Client: The target is a cupin domain-containing protein from Alphaproteobacteria.

Target sequence: MSDPFKNRTPSLNGPATDLSPVTPSDTTDLETVAVALYIEGAGTLSLETQKNETRTVAVGDFAILPVGVRRVNATGTTATGIHAFIVG

Starting antibody Fv: VH: QVQLVQSGAEVKKPGASVKVSCKASGYTSNVFSFNWVRQATGQGLEWMGWILRLFGFTGYAQKFQGRVTMTRNTSISTAYMELSSLRSEDTAVYYCARQDFGIEARPFQYWGQGTTVTVSS VL: QSVLTQPPSVSAAPGQKVTISCSGSSSSFESYKISWYQQLPGTAPKLLIYDNNKRASGIPDRFSGSKSGTSATLGITGLQTGDEADYYCGTQVSLGEKSSVFGGGTKLTVL

This is the structural model for those sequences.
């Protein structure tokens, strides 16, 4: 658990420490905010960003999208093989 | 233009390790992986694994899991492949190759010149 | 083991056309993006075709690629003696990949 008085997220500007599969969900956030996504199968992604904005983006096969992501929504997501780069 | 330049030929004894380097230059994107591919004389191309230039993640072919270690030093734009517990069947030319990700994703467009590793007693 | 199967050799006369096949042994072959590489003796492989049918920069249009069903094909027209080489099909490497991404290779002889 992070110390609430540190005023810092672990290493958002540093290397990611894990690459975990994402199951899209309209209600469940990622356990840890992703610093980037890797996508194997092209399509659209409906995302809740780190700044709590809903965004829909098109991605190609084998894409790395370097954006802070809190959740990947099931509604509006057709891309497959979605993975989150996790720091911490 | 992108160039990949590898370290020179190596001669090793069985049971030793070898570390091959691959220096990248001329690139405009940091979203790529270094891949290592080997080829024994008269044989096909054998993919060994990748290391992502950003983040430093690796993925190894199952055949080499436990014997191969891939690292990189981003400050000098260099990737390394170390293969341990060498056997005579590890004698091959070892190539590095670049795969690009993102909107201009590309398979192995850029290859190093190859590094000959000879394992003999 | 290779997911992609190629004939071990093909041959044709100068000026003729040849095709080299690449077939998948997995049910996911239809989702693969197939690339083709030429390897001249003593040199590193060179990318010819990517995304099934797109020519890499500087590759003449007598080289072509196609993919249909469970098979991909490299076509070479106007064969020259300098085309004598080994040819490999391959896929892009997914970040979860743990097995071979190349076919076994095809030796082209120009007679």
């Amino acid at each position: 658990m992070s110390d609430p008085f540190k005023n810092r997220t672990p290493s958002l500007n540093g290397p990611a420490t894990d690459l975990s599969p994402v199951t899209p969900s309209d209600t469940t956030d990622l356990e840890t905010v992703a610093v980037a996504l890797y996508i194997e199968g092209a399509g659209t992604l409906s995302l809740e960003t780190q700044k709590n904005e809903t965004r829909t983006v098109a991605v190609g096969d084998f894409a790395i999208l370097p954006v802070g992501v809190r959740r990947v929504n099931a509604t509006g997501t057709t891309a497959t093989g979605i993975h989150a780069f996790i720091v911490g | 233009q992108v160039q990949l330049v590898q370290s020179g030929a190596e001669v090793k004894k069985p049971g030793a390790s070898v570390k091959v380097s691959c220096k990248a230059s001329g690139y405009t994107s940091n979203v790529f992986s270094f891949n290592w591919v080997r080829q024994a004389t008269g044989q096909g191309l054998e993919w060994m694994g990748w290391i992502l230039r950003l983040f430093g993640f690796t993925g190894y072919a199952q055949k080499f899991q436990g014997r191969v270690t891939m690292t990189r030093n981003t400050s000098i734009s260099t990737a390394y492949m170390e293969l341990s517990s060498l056997r005579s069947e590890d004698t091959a030319v070892y190539y590095c190759a670049r795969q690009d990700f993102g909107i201009e994703a590309r398979p192995f467009q850029y290859w190093g010149q190859g590094t000959t590793v000879t394992v003999s007693s | 083991q290779s997911v992609l199967t190629q004939p071990p050799s093909v041959s044709a006369a100068p000026g003729q056309k040849v095709t080299i096949s690449c077939s998948g042994s997995s049910s996911s072959f239809e989702s693969y993006k197939i690339s083709w590489y030429q390897q001249l003796p003593g040199t590193a492989p060179k990318l010819l075709i990517y995304d099934n049918n797109k020519r890499a920069s500087g590759i003449p249009d007598r080289f072509s690629g196609s993919k249909s069903g469970t098979s991909a094909t490299l076509g070479i027209t106007g064969l020259q003696t300098g085309d004598e080489a080994d040819y490999y099909c391959g896929t892009q490497v997914s970040l979860g990949e743990k097995s071979s991404v190349f076919g076994g290779g095809t030796k082209l002889t120009v007679l």

Consultant: Every structure and binding outcome here is predicted rather than measured.

Client: Numbering each chain sequentially, what about heavy-chain Phe57Arg with light-chain Lys33Arg?

Consultant: Phe57 rests against target Ala16, Thr17, Asp18, Leu19 and Phe85, while Lys33 forms a salt bridge with target Asp61. The pair is predicted to be damaging, so the start remains the incumbent. No reliable pose emerges. Charge may suit Phe57's largely nonpolar patch poorly, but either edit could be responsible.

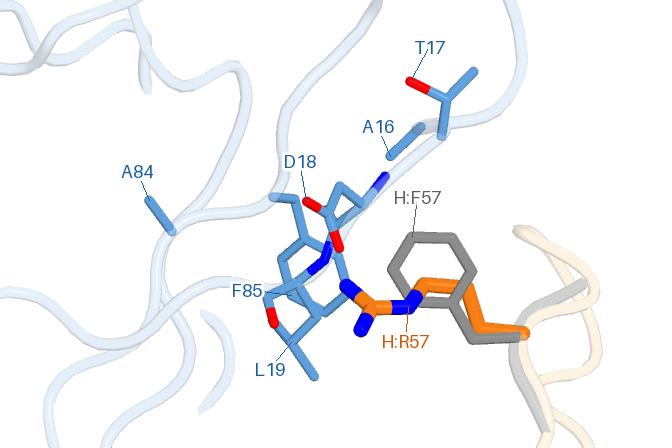
Heavy-chain Phe57Arg is overlaid on the earlier pose near target Leu19 and Phe85, with the old side chain gray, the new orange and target residues blue. Dashes in these pictures mark polar contacts in a single prediction; the text counts only contacts that most of the models share.

Client: And heavy-chain Phe55Val with light-chain Gln92Met?

Consultant: Phe55 touches target Ala16 and Phe85; Gln92 touches target Phe62. This variant is predicted to be tolerated, essentially level with the incumbent, which stays. Val55 meets target Leu12 and Ala16, Met92 keeps Phe62, and heavy-chain Leu52 loses target Ile64. Gains and losses may cancel.

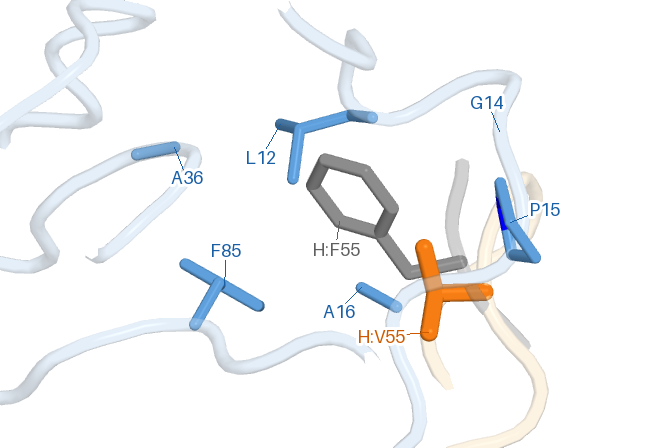
Heavy-chain Phe55Val appears with target Leu12, Ala16 and Phe85.

Client: How does light-chain Ser94Tyr fare?

Consultant: Ser94 only grazes target Tyr38, Glu40 and Phe62. Tyrosine is predicted to be damaging. There is no dependable pose to inspect, though the ring may lack room.

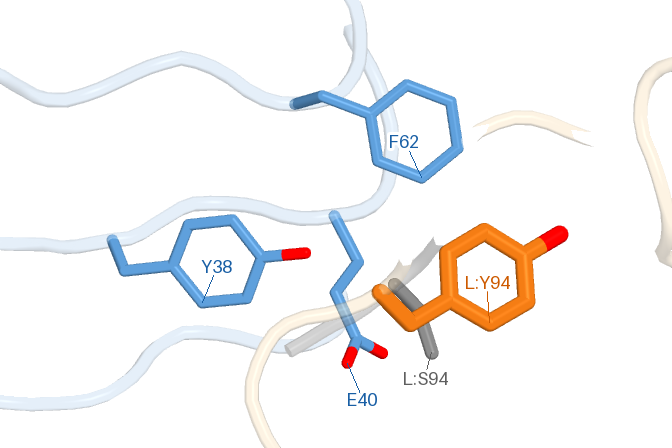
Light-chain Ser94Tyr is shown with target Tyr38, Glu40 and Phe62.

Client: Light-chain Leu95Trp?

Consultant: Leu95 lies against target Tyr38 and hydrogen-bonds to it through its backbone. The edit is predicted to be damaging. The complex cannot be modelled confidently; perhaps tryptophan's bulk displaces that backbone.

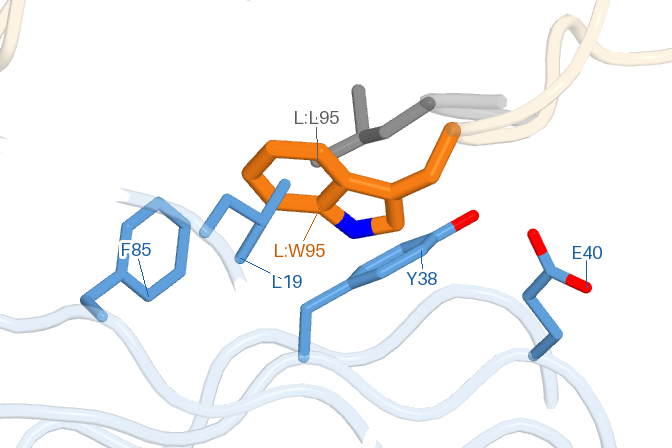
Light-chain Leu95Trp is laid onto the earlier pose near target Leu19 and Tyr38.

Client: What about light-chain Gln92Leu and Glu97Lys?

Consultant: Gln92 touches target Phe62, and Glu97 has no stable contact. Together the edits are predicted to be strongly advantageous, making this the incumbent. Leu92 keeps Phe62, and Lys97 brushes target Glu40. Heavy-chain Gly102 and Ile103 gain backbone-to-backbone hydrogen bonds with target Ile64 and Gly60, respectively. Heavy-chain Glu104 also reaches Gly60, while heavy-chain Phe101 leaves target Tyr38 and Phe62. Leucine may suit the aromatic ring better, and lysine may relieve repulsion near Glu40, but neither earns sole credit.

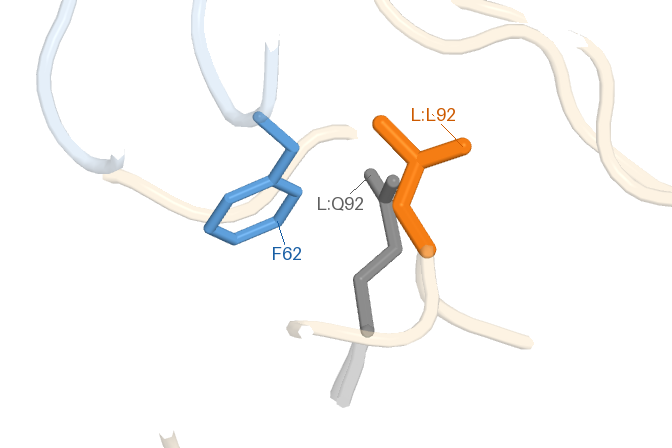
Light-chain Gln92Leu appears beside target Phe62.

Client: From there, heavy-chain Phe57Met?

Consultant: Phe57 now covers target Ala16, Asp18, Leu19 and Phe85. Methionine is predicted to be advantageous and is carried forward. It touches just Leu19 and Phe85, so its flexible, nonpolar chain may fit them better than a rigid ring.

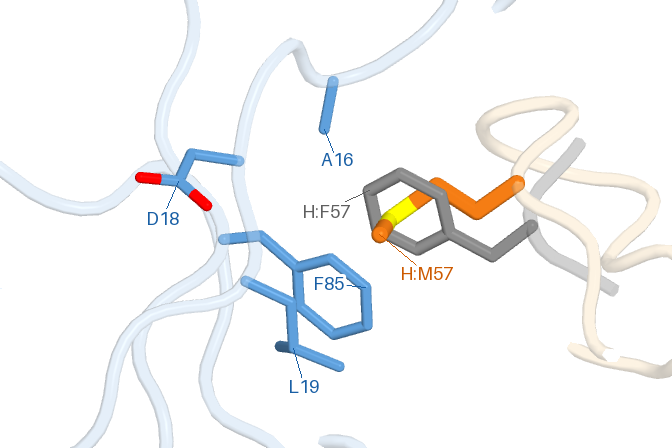
Heavy-chain Phe57Met is shown with target Ala16, Asp18, Leu19 and Phe85.

Client: Heavy-chain Glu104Ile with Ala105Ser?

Consultant: Glu104 touches target Gly60; Ala105 pairs backbones with target Asp61 and meets Phe62. This combination is predicted to be damaging. Ile104 loses steady contact, while Ser105 keeps Phe62 and hydrogen-bonds to the backbone of Asp61 and Phe62. Those bonds may not repay the lost contact and the cost of burying a hydroxyl.

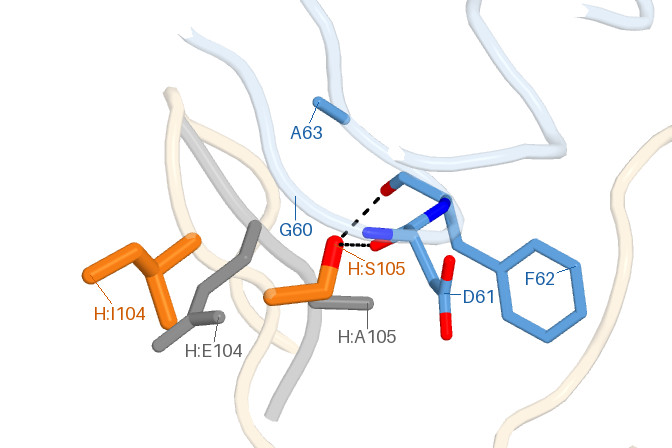
Heavy-chain Glu104Ile and Ala105Ser appear with target Gly60, Asp61 and Phe62.

Client: What happens with heavy-chain Leu52Ile and Leu54Ile?

Consultant: Leu52 sits against target Ile64 and Phe85; Leu54 has no consistent partner. The variant is predicted to be severely damaging. Neither isoleucine holds a contact, suggesting that branching nearer the backbone spoils the fit at 52, although 54 may contribute.

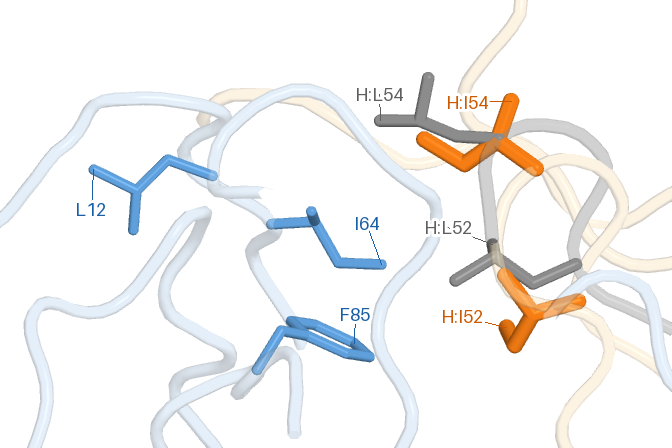
Heavy-chain Leu52Ile and Leu54Ile are drawn with target Leu12, Ile64 and Phe85.

Client: And heavy-chain Leu54Tyr alone?

Consultant: Leu54 has no lasting hold on the target. Tyrosine here is predicted to be damaging. It skims target Gly14 and Pro15, and heavy-chain Met57 gains target Asp18, but heavy-chain Leu52 and Glu104 lose target Ile64 and Gly60. The larger ring may shift the antibody's seating.

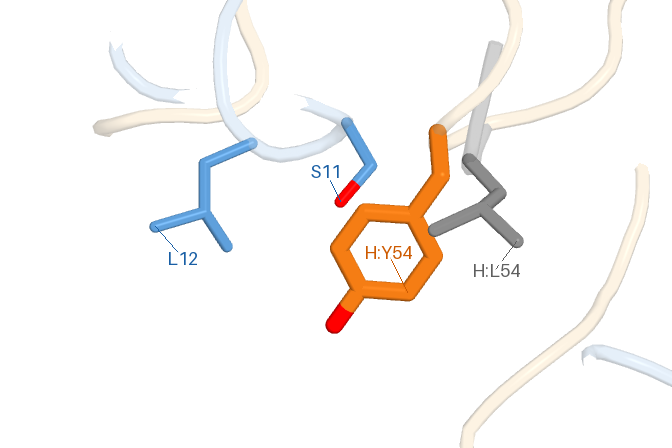
Heavy-chain Leu54Tyr appears with target Ser11 and Leu12.

Client: Light-chain Leu92Gly?

Consultant: Leu92 leans on target Phe62. Removing its side chain is predicted to be severely damaging. That contact disappears, as do the backbone bonds of heavy-chain Gly102 and Ile103, while heavy-chain Phe101 returns to target Tyr38 and Phe62. Leucine therefore seems to support the neighbouring heavy-chain loop's arrangement.

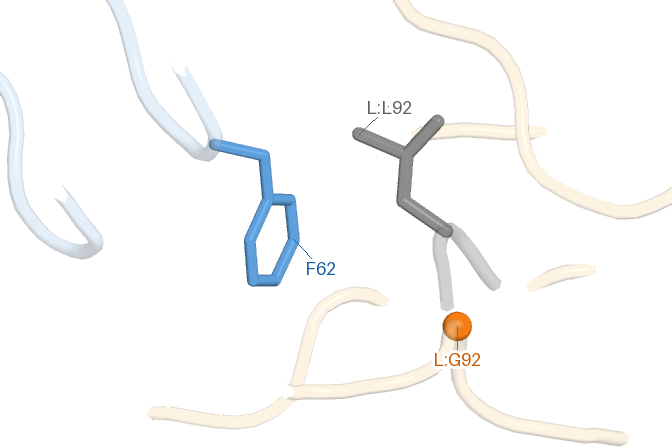
Light-chain Leu92Gly is shown beside target Phe62.

Client: How about heavy-chain Leu54Tyr with light-chain Leu95Asp?

Consultant: Leu54 lacks a steady partner, whereas Leu95 holds target Tyr38. These edits are predicted to be strongly damaging, and no trustworthy pose results. Leu54Tyr alone costs less, which implicates aspartate, plausibly a poor match for an aromatic surface.

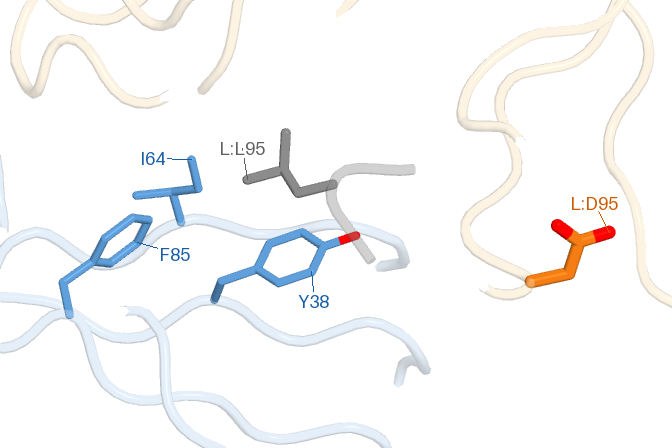
Light-chain Leu95Asp is overlaid on the earlier pose near target Tyr38, Ile64 and Phe85.

Client: Heavy-chain Phe55Trp with light-chain Ser94Lys?

Consultant: Phe55 now spans target Pro15, Ala16, Val35, Ala36 and Phe85. Ser94 hydrogen-bonds to target Tyr38 and Glu40 and touches Phe62. The pairing is predicted to be severely damaging. Trp55 loses Val35; Lys94 touches Glu40 and Phe62 but makes neither hydrogen bond. Either replacement may be too large.

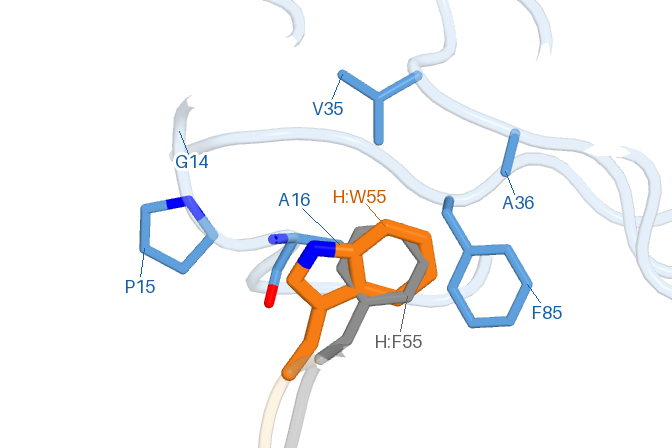
Heavy-chain Phe55Trp appears with target Pro15, Ala16, Val35 and Phe85.

Client: What does heavy-chain Val31Phe do?

Consultant: Val31 contacts target Ile64. The edit is predicted to be damaging. Phe31 keeps Ile64 and adds target Pro66, but heavy-chain Leu52 loses Ile64, possibly crowded away by the ring.

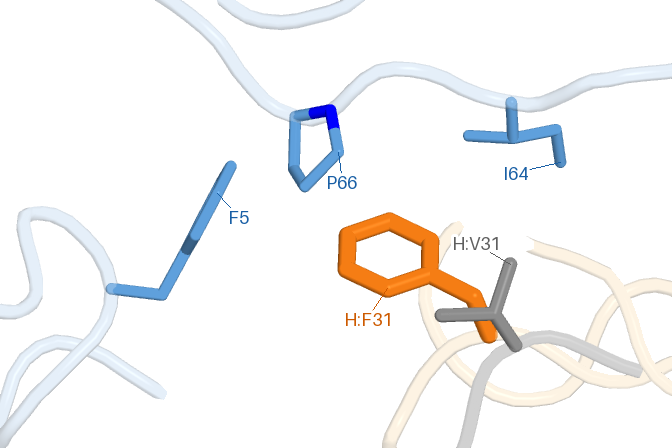
Heavy-chain Val31Phe is drawn with target Phe5, Ile64 and Pro66.

Client: What about heavy-chain Ile103Leu with light-chain Leu95Asp?

Consultant: Ile103 touches target Val59 and pairs backbones with target Gly60; Leu95 holds target Tyr38. The variant is predicted to be severely damaging, with no reliable pose. Aspartate is again suspect, but Ile103Leu's share is unknown.

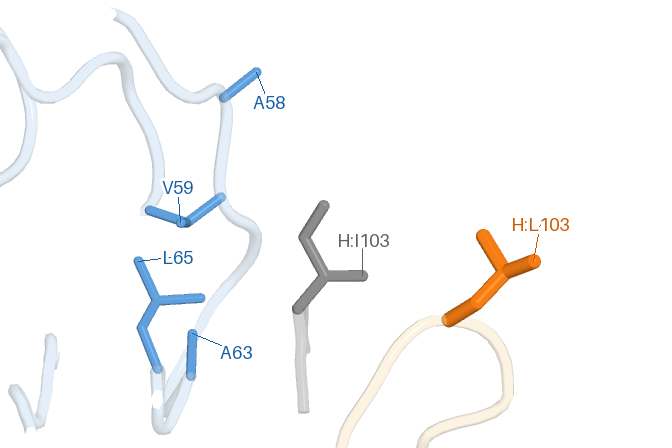
Heavy-chain Ile103Leu is laid onto the earlier pose near target Val59, Ala63 and Leu65.

Client: Heavy-chain Phe101Tyr with Glu104Ile?

Consultant: Phe101 meets target Ile64, and Glu104 meets target Gly60. Changing both is predicted to be damaging. Tyr101 adds target Phe62, while Ile104 only grazes target Gly60 and Asp61. Both variants containing Glu104Ile lose ground, casting suspicion on it without isolating it.

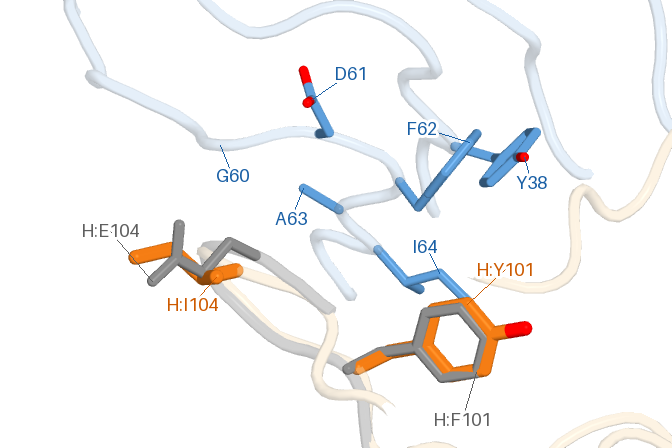
Heavy-chain Phe101Tyr and Glu104Ile appear with target Gly60, Phe62 and Ile64.

Client: Light-chain Ser94Glu?

Consultant: Ser94 hydrogen-bonds to target Tyr38 and Glu40 beside Phe62. Glutamate is predicted to be strongly damaging. It keeps Phe62 but loses both bonds and brings negative charge close to Glu40. Repulsion probably contributes, though the tyrosine and lysine variants suggest size matters too.

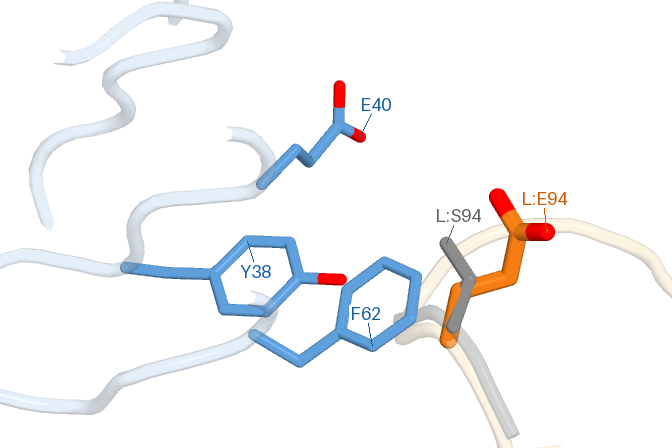
Light-chain Ser94Glu is shown with target Tyr38, Glu40 and Phe62.

Client: And light-chain Gly96Val with Lys97His?

Consultant: Gly96 skims target Tyr38 and Glu40; Lys97 has no steady contact in the incumbent. This variant is predicted to be advantageous and takes over. Val96 nestles against target Leu19, Tyr38, Glu40 and His83, His97 hydrogen-bonds to Glu40, and heavy-chain Arg72 gains a bond to target Leu12's backbone. Added packing and hydrogen bonding may both help.

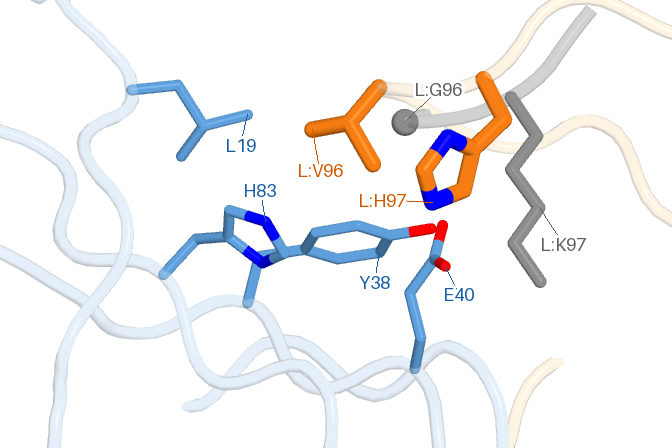
Light-chain Gly96Val and Lys97His appear with target Leu19, Tyr38, Glu40 and His83.

Client: Which design comes out best overall?

Consultant: It carries heavy-chain Phe57Met and light-chain Gln92Leu, Gly96Val and Glu97His. Together they are predicted to be strongly advantageous over the start, with moderate confidence in the interface.

Final sequence: VH: QVQLVQSGAEVKKPGASVKVSCKASGYTSNVFSFNWVRQATGQGLEWMGWILRLFGMTGYAQKFQGRVTMTRNTSISTAYMELSSLRSEDTAVYYCARQDFGIEARPFQYWGQGTTVTVSS VL: QSVLTQPPSVSAAPGQKVTISCSGSSSSFESYKISWYQQLPGTAPKLLIYDNNKRASGIPDRFSGSKSGTSATLGITGLQTGDEADYYCGTLVSLVHKSSVFGGGTKLTVL

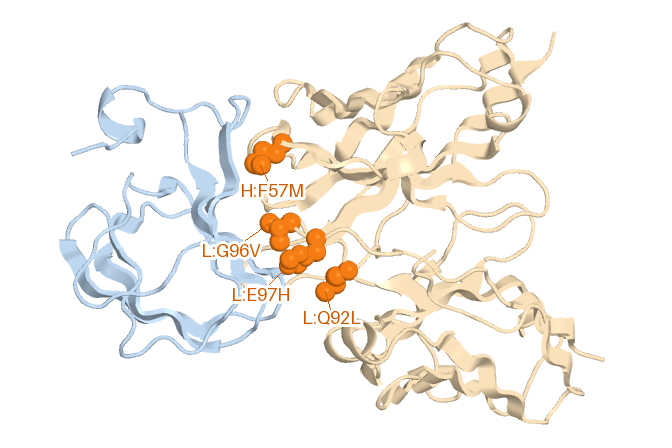
The final complex shows the target in pale blue, the binder in pale orange and side chains differing from the start as orange spheres.

Client: What does this target want from a binder?

Consultant: The predictions favor well-fitted nonpolar side chains around target Leu19, Ile64 and Phe85, supplied by heavy-chain Val31, Leu52, Phe55, Met57 and Phe101. They favor backbone pairing from heavy-chain Gly102, Ile103 and Ala105, apparently supported by light-chain Leu92 on target Phe62. Around target Tyr38 and Glu40, they favor light-chain residues that are small and polar at 94, aliphatic at 95 and 96, and hydrogen-bonding at 97. Light-chain Lys33 supplies the salt bridge to target Asp61.

They disfavor bulky rings at heavy-chain 31 and 54 or light-chain 94 and 95, acidic residues at those two light-chain positions, and removing the side chain at light-chain 92.